# Editing a minibinder against a fructose PTS component

The starting design is a 69-residue minibinder against the fructose-specific IIABC component of a PTS system from Bacteria candidate phyla, possibly just one domain of it.

Target: MEFIYKLLNENLIKTDLNAKTKDDVLIELAQVLVDNNLVEDKNLLVEKLKEREAIETTGIGHNIAIPHARTETVSGLALAFGISRDGIDFKSFDSKPVHIFFLIVSNEENKNKYIQLLARISRICRKESFREKILKAETAKDVLKIFQQEETV

Starting binder: DEEESRAFFRIFFRAFFDVVEDEGVEAEDINEEDFDEDERELLRIAKYLVESYPDPAEGFEAMDALLAQ

Computed backbone of the complex, before any changes:
Amino acid sequence: MEFIYKLLNENLIKTDLNAKTKDDVLIELAQVLVDNNLVEDKNLLVEKLKEREAIETTGIGHNIAIPHARTETVSGLALAFGISRDGIDFKSFDSKPVHIFFLIVSNEENKNKYIQLLARISRICRKESFREKILKAETAKDVLKIFQQEETV
Amino acid sequence: DEEESRAFFRIFFRAFFDVVEDEGVEAEDINEEDFDEDERELLRIAKYLVESYPDPAEGFEAMDALLAQ
């Protein structure tokens, strides 16, 4: 069982993204993974994320996007989490701006964990109470506490 | 709400299909026991679609029809 809170720490959480466009949020969150030594080639990662987004938006509605890619430039399964206070046009299925971002990257060896993580995020994000708590969170520590509470009894 | 639930399922199924197709992974190699109970239904549907519809476009059409009910 792969828990979201175990993949995150305060350095992997940006509660006030600077990005103003779809491409800029992918770049900013990919840089978070690079800064934490989880990704070796930022440009390759951003290219793979854009390729996936070009197939179909990962803006799932309810102000959430889950940009994701599989690539050899990551050494395992990595997650970065971001909040955009102003919102970003992500061409979401519900045509609303995205405020909550899960950036997910995995290599080939972690396919089961990658699929588990996507399933978990999809299910938790359907809960209005979770989304409301996240949008009110002011610090990375607050965000971690919310995930810990959601994923543990 | 139902439209947004379909969006969640589409994104999951595309990722699942890509894992199976691109890496030569058999659907049965993704163990349901590694998922919590609430997530297993999603996995089970994804496995059914991959096994029933080798062409992902047909799988997405079947998924849309099931969710429209």
């Amino acid at each position: 069982m792969e828990f979201i809170y175990k993949l995150l720490n305060e350095n992997l959480i940006k509660t006030d993204l600077n990005a103003k466009t779809k491409d800029d949020v992918l770049i900013e969150l990919a840089q978070v993974l690079v800064d934490n030594n989880l990704v070796e080639d930022k440009n390759l990662l951003v290219e793979k994320l854009k390729e996936r987004e070009a197939i179909e938006t990962t803006g799932i509605g309810h102000n959430i996007a889950i940009p994701h890619a599989r690539t050899e430039t990551v050494s395992g399964l990595a997650l970065a989490f971001g909040i955009s206070r102003d919102g970003i046009d992500f061409k979401s299925f519900d045509s609303k701006p995205v405020h909550i971002f899960f950036l997910i990257v995995s290599n080939e060896e972690n396919k089961n964990k990658y699929i588990q993580l996507l399933a978990r995020i999809s299910r938790i994000c359907r809960k209005e109470s979770f989304r409301e708590k996240i949008l009110k969170a002011e610090t990375a520590k607050d965000v971690l506490k919310i995930f810990q509470q959601e994923e543990t009894v | 709400d139902e439209e947004e639930s379909r969006a969640f399922f589409r994104i999951f199924f595309r990722a699942f299909f890509d894992v199976v197709e691109d890496e030569g992974v058999e659907a049965e190699d993704i163990n349901e026991e590694d998922f919590d109970e609430d997530e297993r239904e999603l996995l089970r549907i994804a496995k059914y679609l991959v096994e029933s519809y080798p062409d992902p476009a047909e799988g997405f059409e079947a998924m849309d029809a099931l969710l429209a009910q």

The binder's first helix lies along target I60, I115 and A119. A loop and the second helix bring acidic side chains to target R120 and R123. All structures and binding effects here are computed and would need experiments to confirm them.

Each round edits the parent, the best design so far. Edited positions are the binder's, and the residues they contact are the target's.

## The first helix and the loop

Round 1 changes F to Y at position 8, R to Y at 10, V to I at 19 and F to K at 35. In the parent, F8 rests on I60 and C125, R10 pairs with E56, and V19 and F35 flank I115. Predicted binding is much weaker. No reliable pose emerges, so the cause cannot be traced.

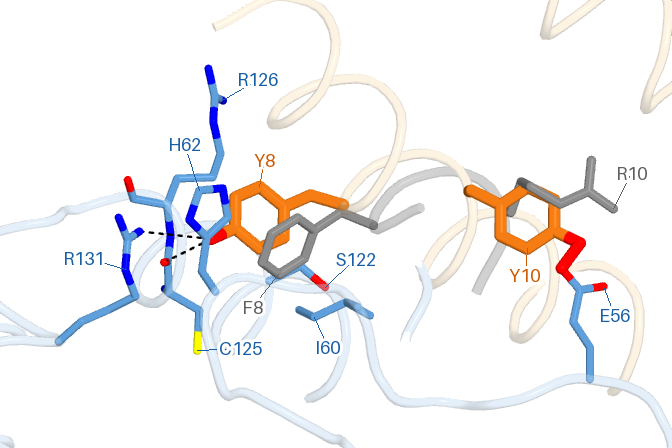
F to Y at 8 and R to Y at 10 near target E56, I60 and R126, with old side chains gray, new ones orange and target residues blue. The close-ups each come from a single predicted structure, whose polar contacts are dashed; the discussion ignores those that don't recur across predictions.

Round 2 makes R to P at position 10, I to Q at 11, I to Y at 30 and D to E at 34. R10 meets E56, I11 nestles against I60, I66 and F93, I30 grazes N112, and D34 touches Q116. The set is computed to be highly unfavorable, and its placement is uncertain. Proline may disrupt the helix, and glutamine may suit the nonpolar patch poorly.

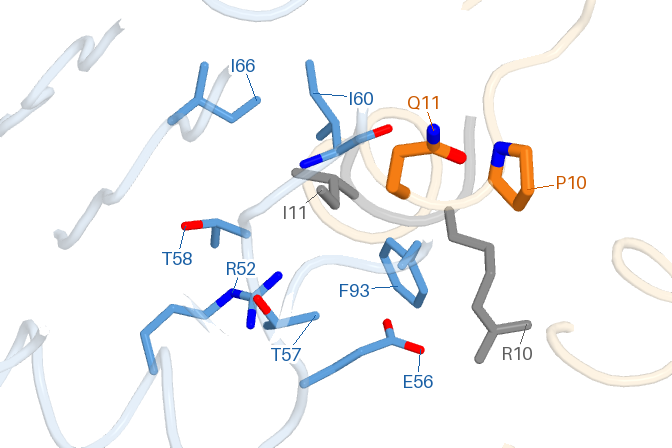
R to P at 10 and I to Q at 11, overlaid on the parent's pose near target E56, I60 and F93.

Round 3 combines F to Y at position 8, F to H at 16, E to A at 23 and F to Y at 35. The phenylalanines cover I60 and I115, and E23 pairs with R70. The modelled interface deteriorates sharply, leaving no dependable pose. Adding polar groups at several nonpolar contacts may contribute.

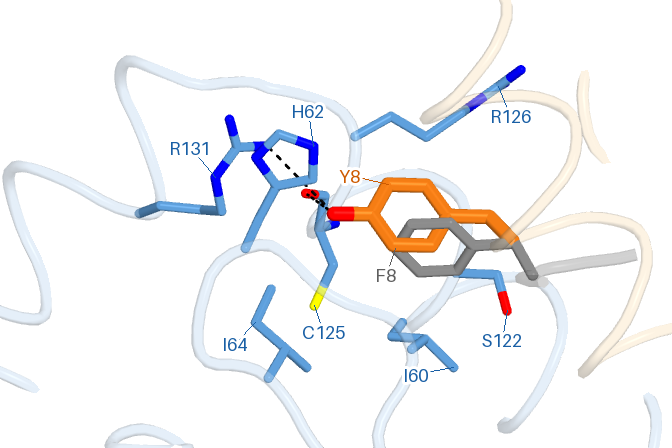
F to Y at 8 near target I60, C125 and R126.

Round 4 tries F to P at position 8 alone, removing the ring from I60, S122, C125 and R126. Predicted binding is about the same, and the parent stays. Proline loses C125 but makes a backbone hydrogen bond to S122, suggesting that the ring is dispensable.

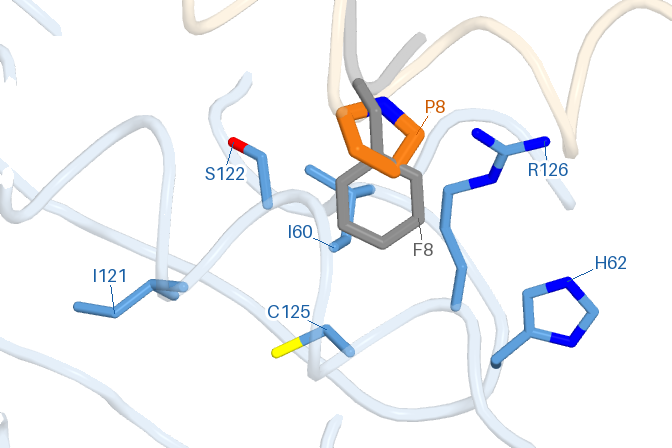
F to P at 8 near target I60 and S122.

Round 5 brings F to Q at position 8, F to W at 12, R to S at 14 and D to N at 34. F8 contacts I60, F12 sits on I115, L118 and A119, R14 meets R52 and I55, and D34 touches Q116. These edits are expected to reduce affinity greatly. Without a trustworthy pose, the reason stays open.

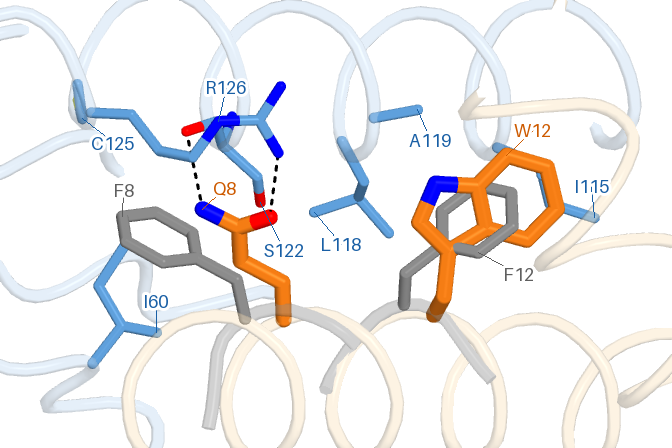
F to Q at 8 and F to W at 12 near target I60, L118 and A119.

## Around target H62, R123 and R126

Round 6 makes E to L at position 4, S to D at 5, V to L at 25 and E to D at 39. E4 hydrogen-bonds to H62 but sits near acidic D94, S5 brushes R126, V25 touches K111, and E39 pairs with R120 and R123. The modelled interface improves, and this becomes the parent. L4 lies against I60, H62 and R126, D5 pairs with R126, L25 keeps K111, and D39 keeps R123 but loses R120. Better charge matching and nonpolar packing are plausible reasons, though no single edit can be credited.

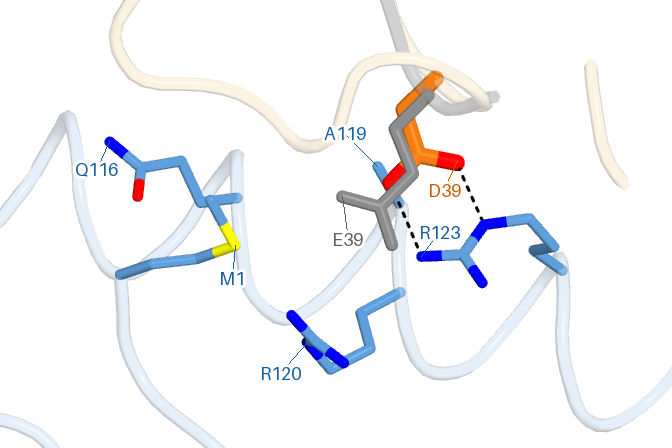
E to D at 39 near target A119, R120 and R123.

Round 7 changes L to F at position 4, F to L at 8, F to Y at 12 and L to I at 25. The old residues contact H62, S122 and R126, L118, and K111, respectively. Expected affinity hardly moves, so the parent stays. F4 reaches C125, L8 reaches I60 and Y12 hydrogen-bonds to the I115 backbone, but losses at F93 and R123 may offset these gains.

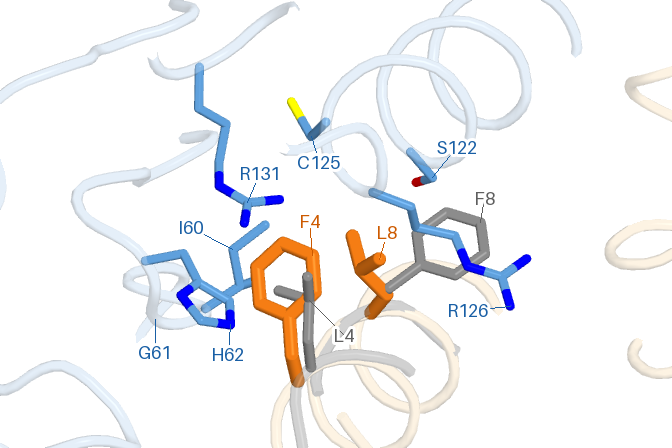
L to F at 4 and F to L at 8 near target I60, H62 and R126.

Round 8 isolates F to L at position 8, where the ring now touches S122 and R126. This is computed to be favorable and is carried forward. Leucine keeps both contacts and adds I60, perhaps because a smaller, branched side chain settles more easily there.

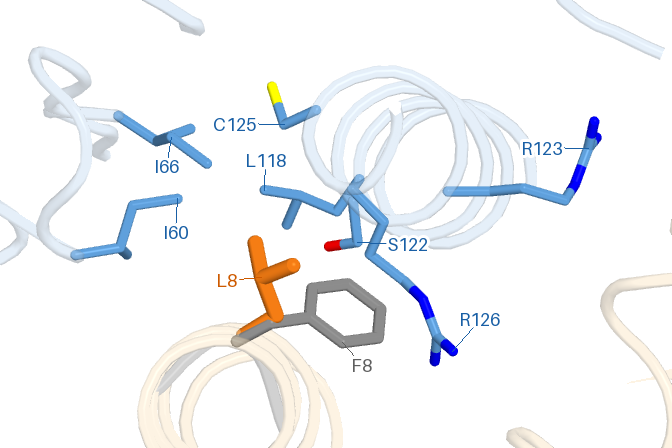
F to L at 8 near target I60, S122 and R126.

## The middle of the first helix and its neighbors

Round 9 makes R to I at position 10, I to L at 11, R to A at 14 and L to E at 42. R10 pairs with E56, I11 touches T58 and I60, R14 touches I55, and L42 touches A119. The combination is expected to hurt badly. The E56 salt bridge goes, L11 shifts off I60, and A14 makes no lasting contact. A new pairing of E42 with R126 apparently cannot compensate.

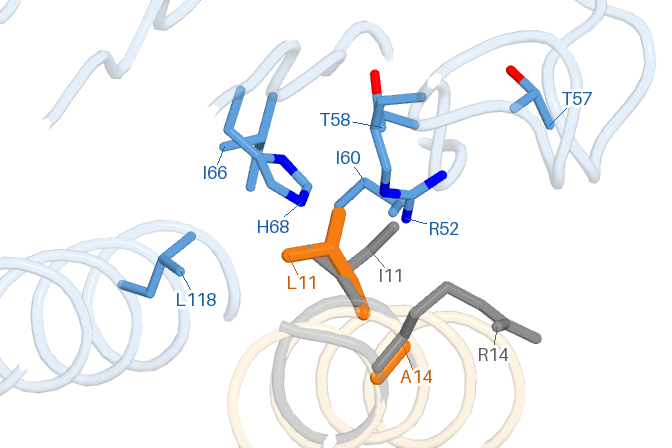
I to L at 11 and R to A at 14 near target R52, T58 and I60.

Round 10 tries I to V at position 11, F to L at 16, D to P at 22 and I to M at 30. Their present partners are T58 and I60, I115, R70 and, faintly, N112. Predicted binding is essentially level, and the parent is kept. V11 moves to I66 and L16 keeps I115. Broader packing by M30 on K111, N112 and I115 may balance the loss of salt bridges to R70.

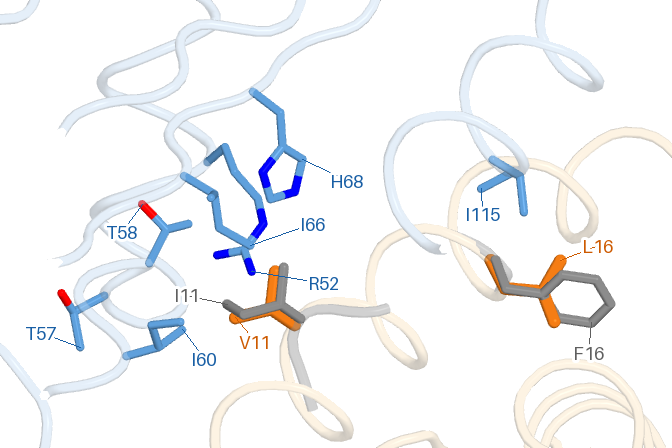
I to V at 11 and F to L at 16 near target I60, I66 and I115.

Round 11 changes F to I at position 16, which leans on I115. The edit is computed to be neutral and is not kept. Isoleucine touches the same residue, so an aromatic ring seems unnecessary.

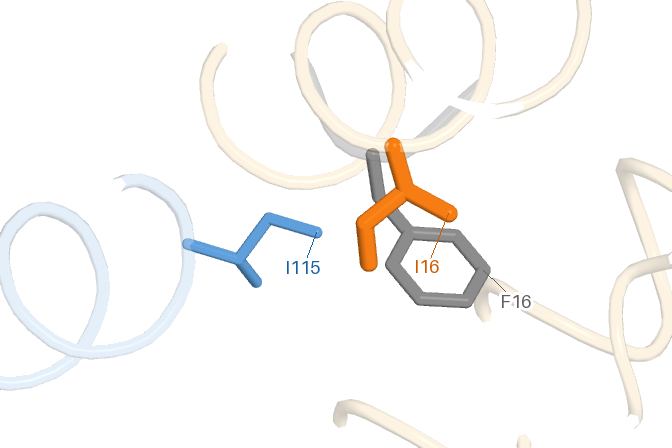
F to I at 16 beside target I115.

Round 12 combines A to R at position 15, V to L at 19, L to M at 25 and D to Q at 36. A15 skims Y114 and L118, V19 contacts R70, K111, Y114 and I115, L25 touches K111, and D36 pairs with R120 and R123. The modelled interface deteriorates severely. R15 puts positive charge near R70, L19 loses R70 and Y114, and Q36 trades salt bridges for hydrogen bonds. A poorer charge match is a likely contributor.

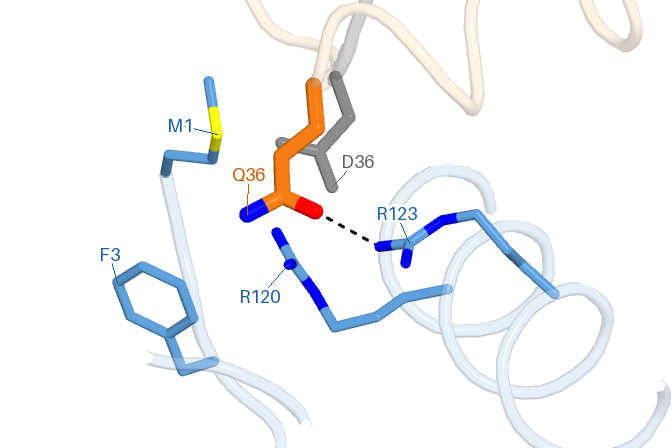
D to Q at 36 near target R120 and R123.

## The I60 patch and the charged rim

Round 13 makes L to F at position 8, R to S at 10, D to E at 18 and D to F at 36. L8 touches I60, R10 pairs with E56, the D18 contact is a backbone hydrogen bond with R70, and D36 pairs with R120 and R123. Predicted binding is far weaker. F8 adds C125, but S10 only hydrogen-bonds to E56, E18 scarcely reaches R70, and F36 cannot form salt bridges. The lost charge pairs probably add to the cost of undoing leucine.

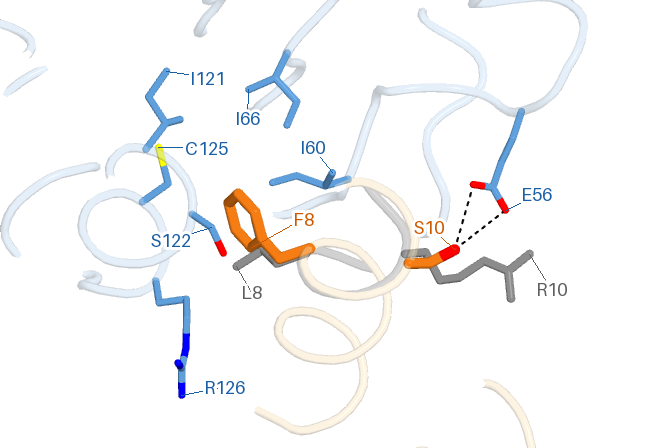
L to F at 8 and R to S at 10 near target E56, I60 and C125.

Round 14 changes L to Q at position 8, between I60, S122 and R126. It is expected to reduce affinity substantially. Glutamine loses S122, and its polar amide is probably a poor neighbor for I60.

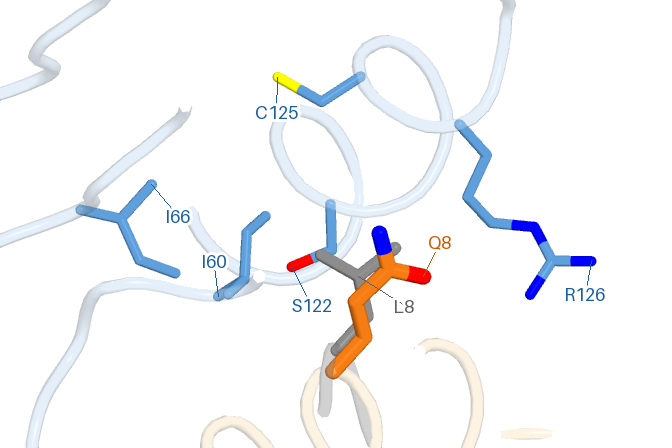
L to Q at 8 near target I60, S122 and R126.

Round 15 tries L to P at position 8, against the same residues. This is computed to be unfavorable. Proline keeps those contacts, but binder D5 loses R126 and binder L4 leaves I60, suggesting a disturbed helix start. Proline earlier matched phenylalanine, whereas here it competes with leucine.

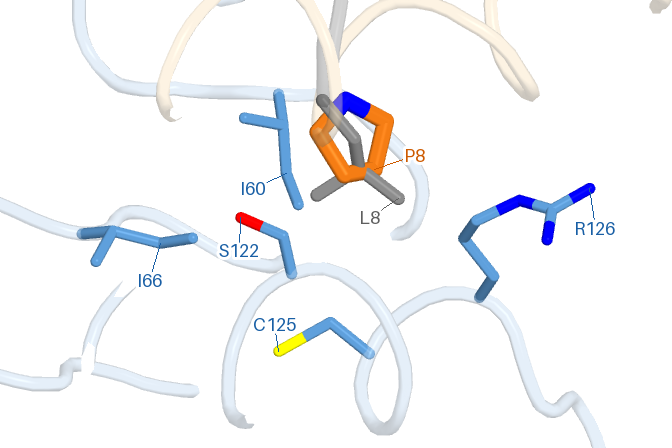
L to P at 8 near target I60, S122 and R126.

Round 16 makes L to A at position 4, F to L at 16, E to D at 23 and D to E at 36. L4 covers I60 and H62, F16 touches I115, E23 meets R70 and K111, and D36 pairs with R120 and R123. Together they are expected to hurt considerably. Both acids keep their salt bridges, but A4 and L16 hardly reach their partners, pointing to thinner packing.

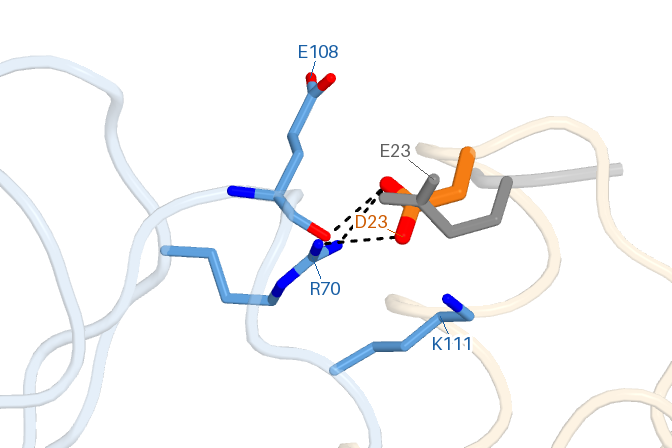
E to D at 23 near target R70, E108 and K111.

## The loop beside target N112 and Q116

Round 17 changes D to T at position 34, which only brushes M1 and Q116. The modelled interface is no better or worse, and the parent stays. Threonine hydrogen-bonds to Q116, perhaps merely replacing bonds to water.

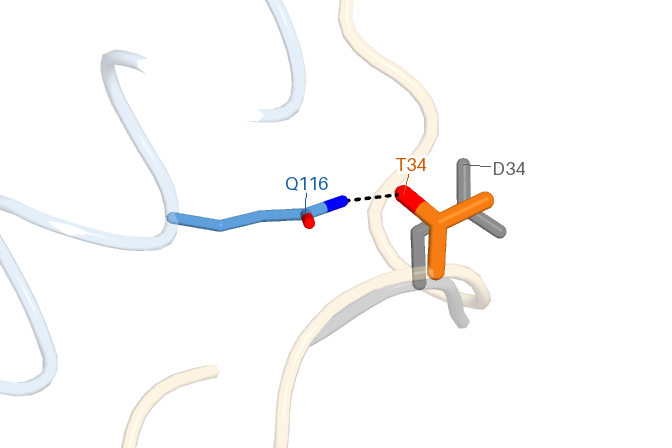
D to T at 34 beside target Q116.

Round 18 changes I to F at position 30, in slight contact with N112. It is expected to enhance affinity and is kept. F30 spreads over K111, N112 and I115 and gains a backbone hydrogen bond to N112, while binder D29 pairs with K111. The ring likely covers surface that isoleucine left open.

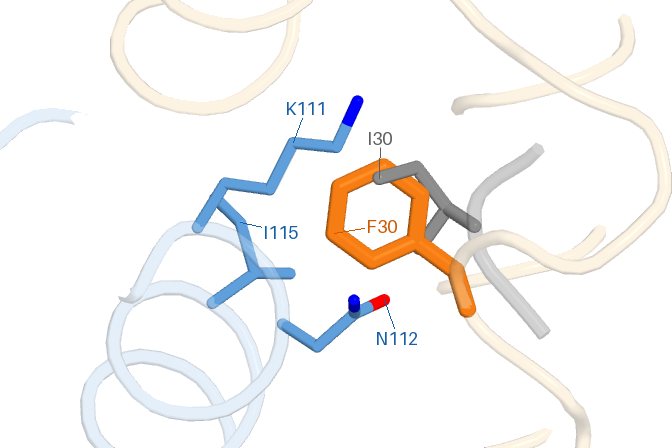
I to F at 30 near target K111, N112 and I115.

## What the target wants

The best design carries the edits of rounds 6, 8 and 18. Its modelled pose is confident, and its predicted binding is much stronger than at the start.

Final binder: DEELDRALFRIFFRAFFDVVEDEGLEAEDFNEEDFDEDDRELLRIAKYLVESYPDPAEGFEAMDALLAQ

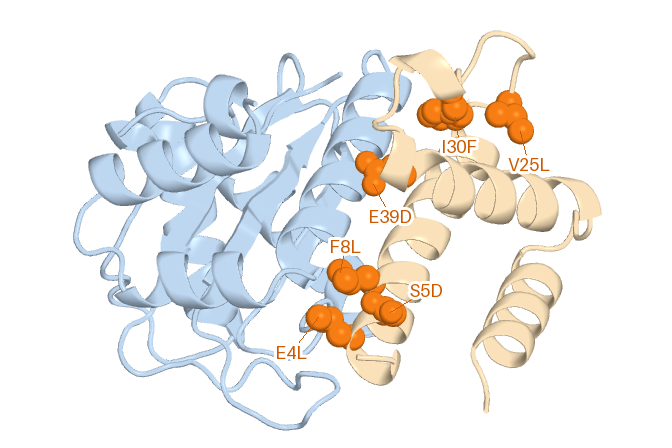
The final complex, with the target pale blue, the binder pale orange and side chains that differ from the start as orange spheres.

The predictions favor nonpolar cover on two target patches. Binder L4, L8 and I11 meet the I60 patch, while binder F12, F16, V19, F30 and F35 surround I115. The clearest evidence is for leucine at position 8 and phenylalanine at 30. Position 16 also accepts isoleucine.

Around these patches, the favored design matches charges: acids at binder positions 5, 22, 23, 29, 36 and 39 face target R126, R70, K111, R120 and R123, and binder R10 faces target E56. Most evidence for these pairs comes from combined edits.

The predictions argue against glutamine or proline in place of L8. More tentatively, they disfavor shrinking position 4, adding positive charge near target R70, and removing the charges at 10 or 36. An extra hydrogen bond, as at position 34, need not improve predicted binding.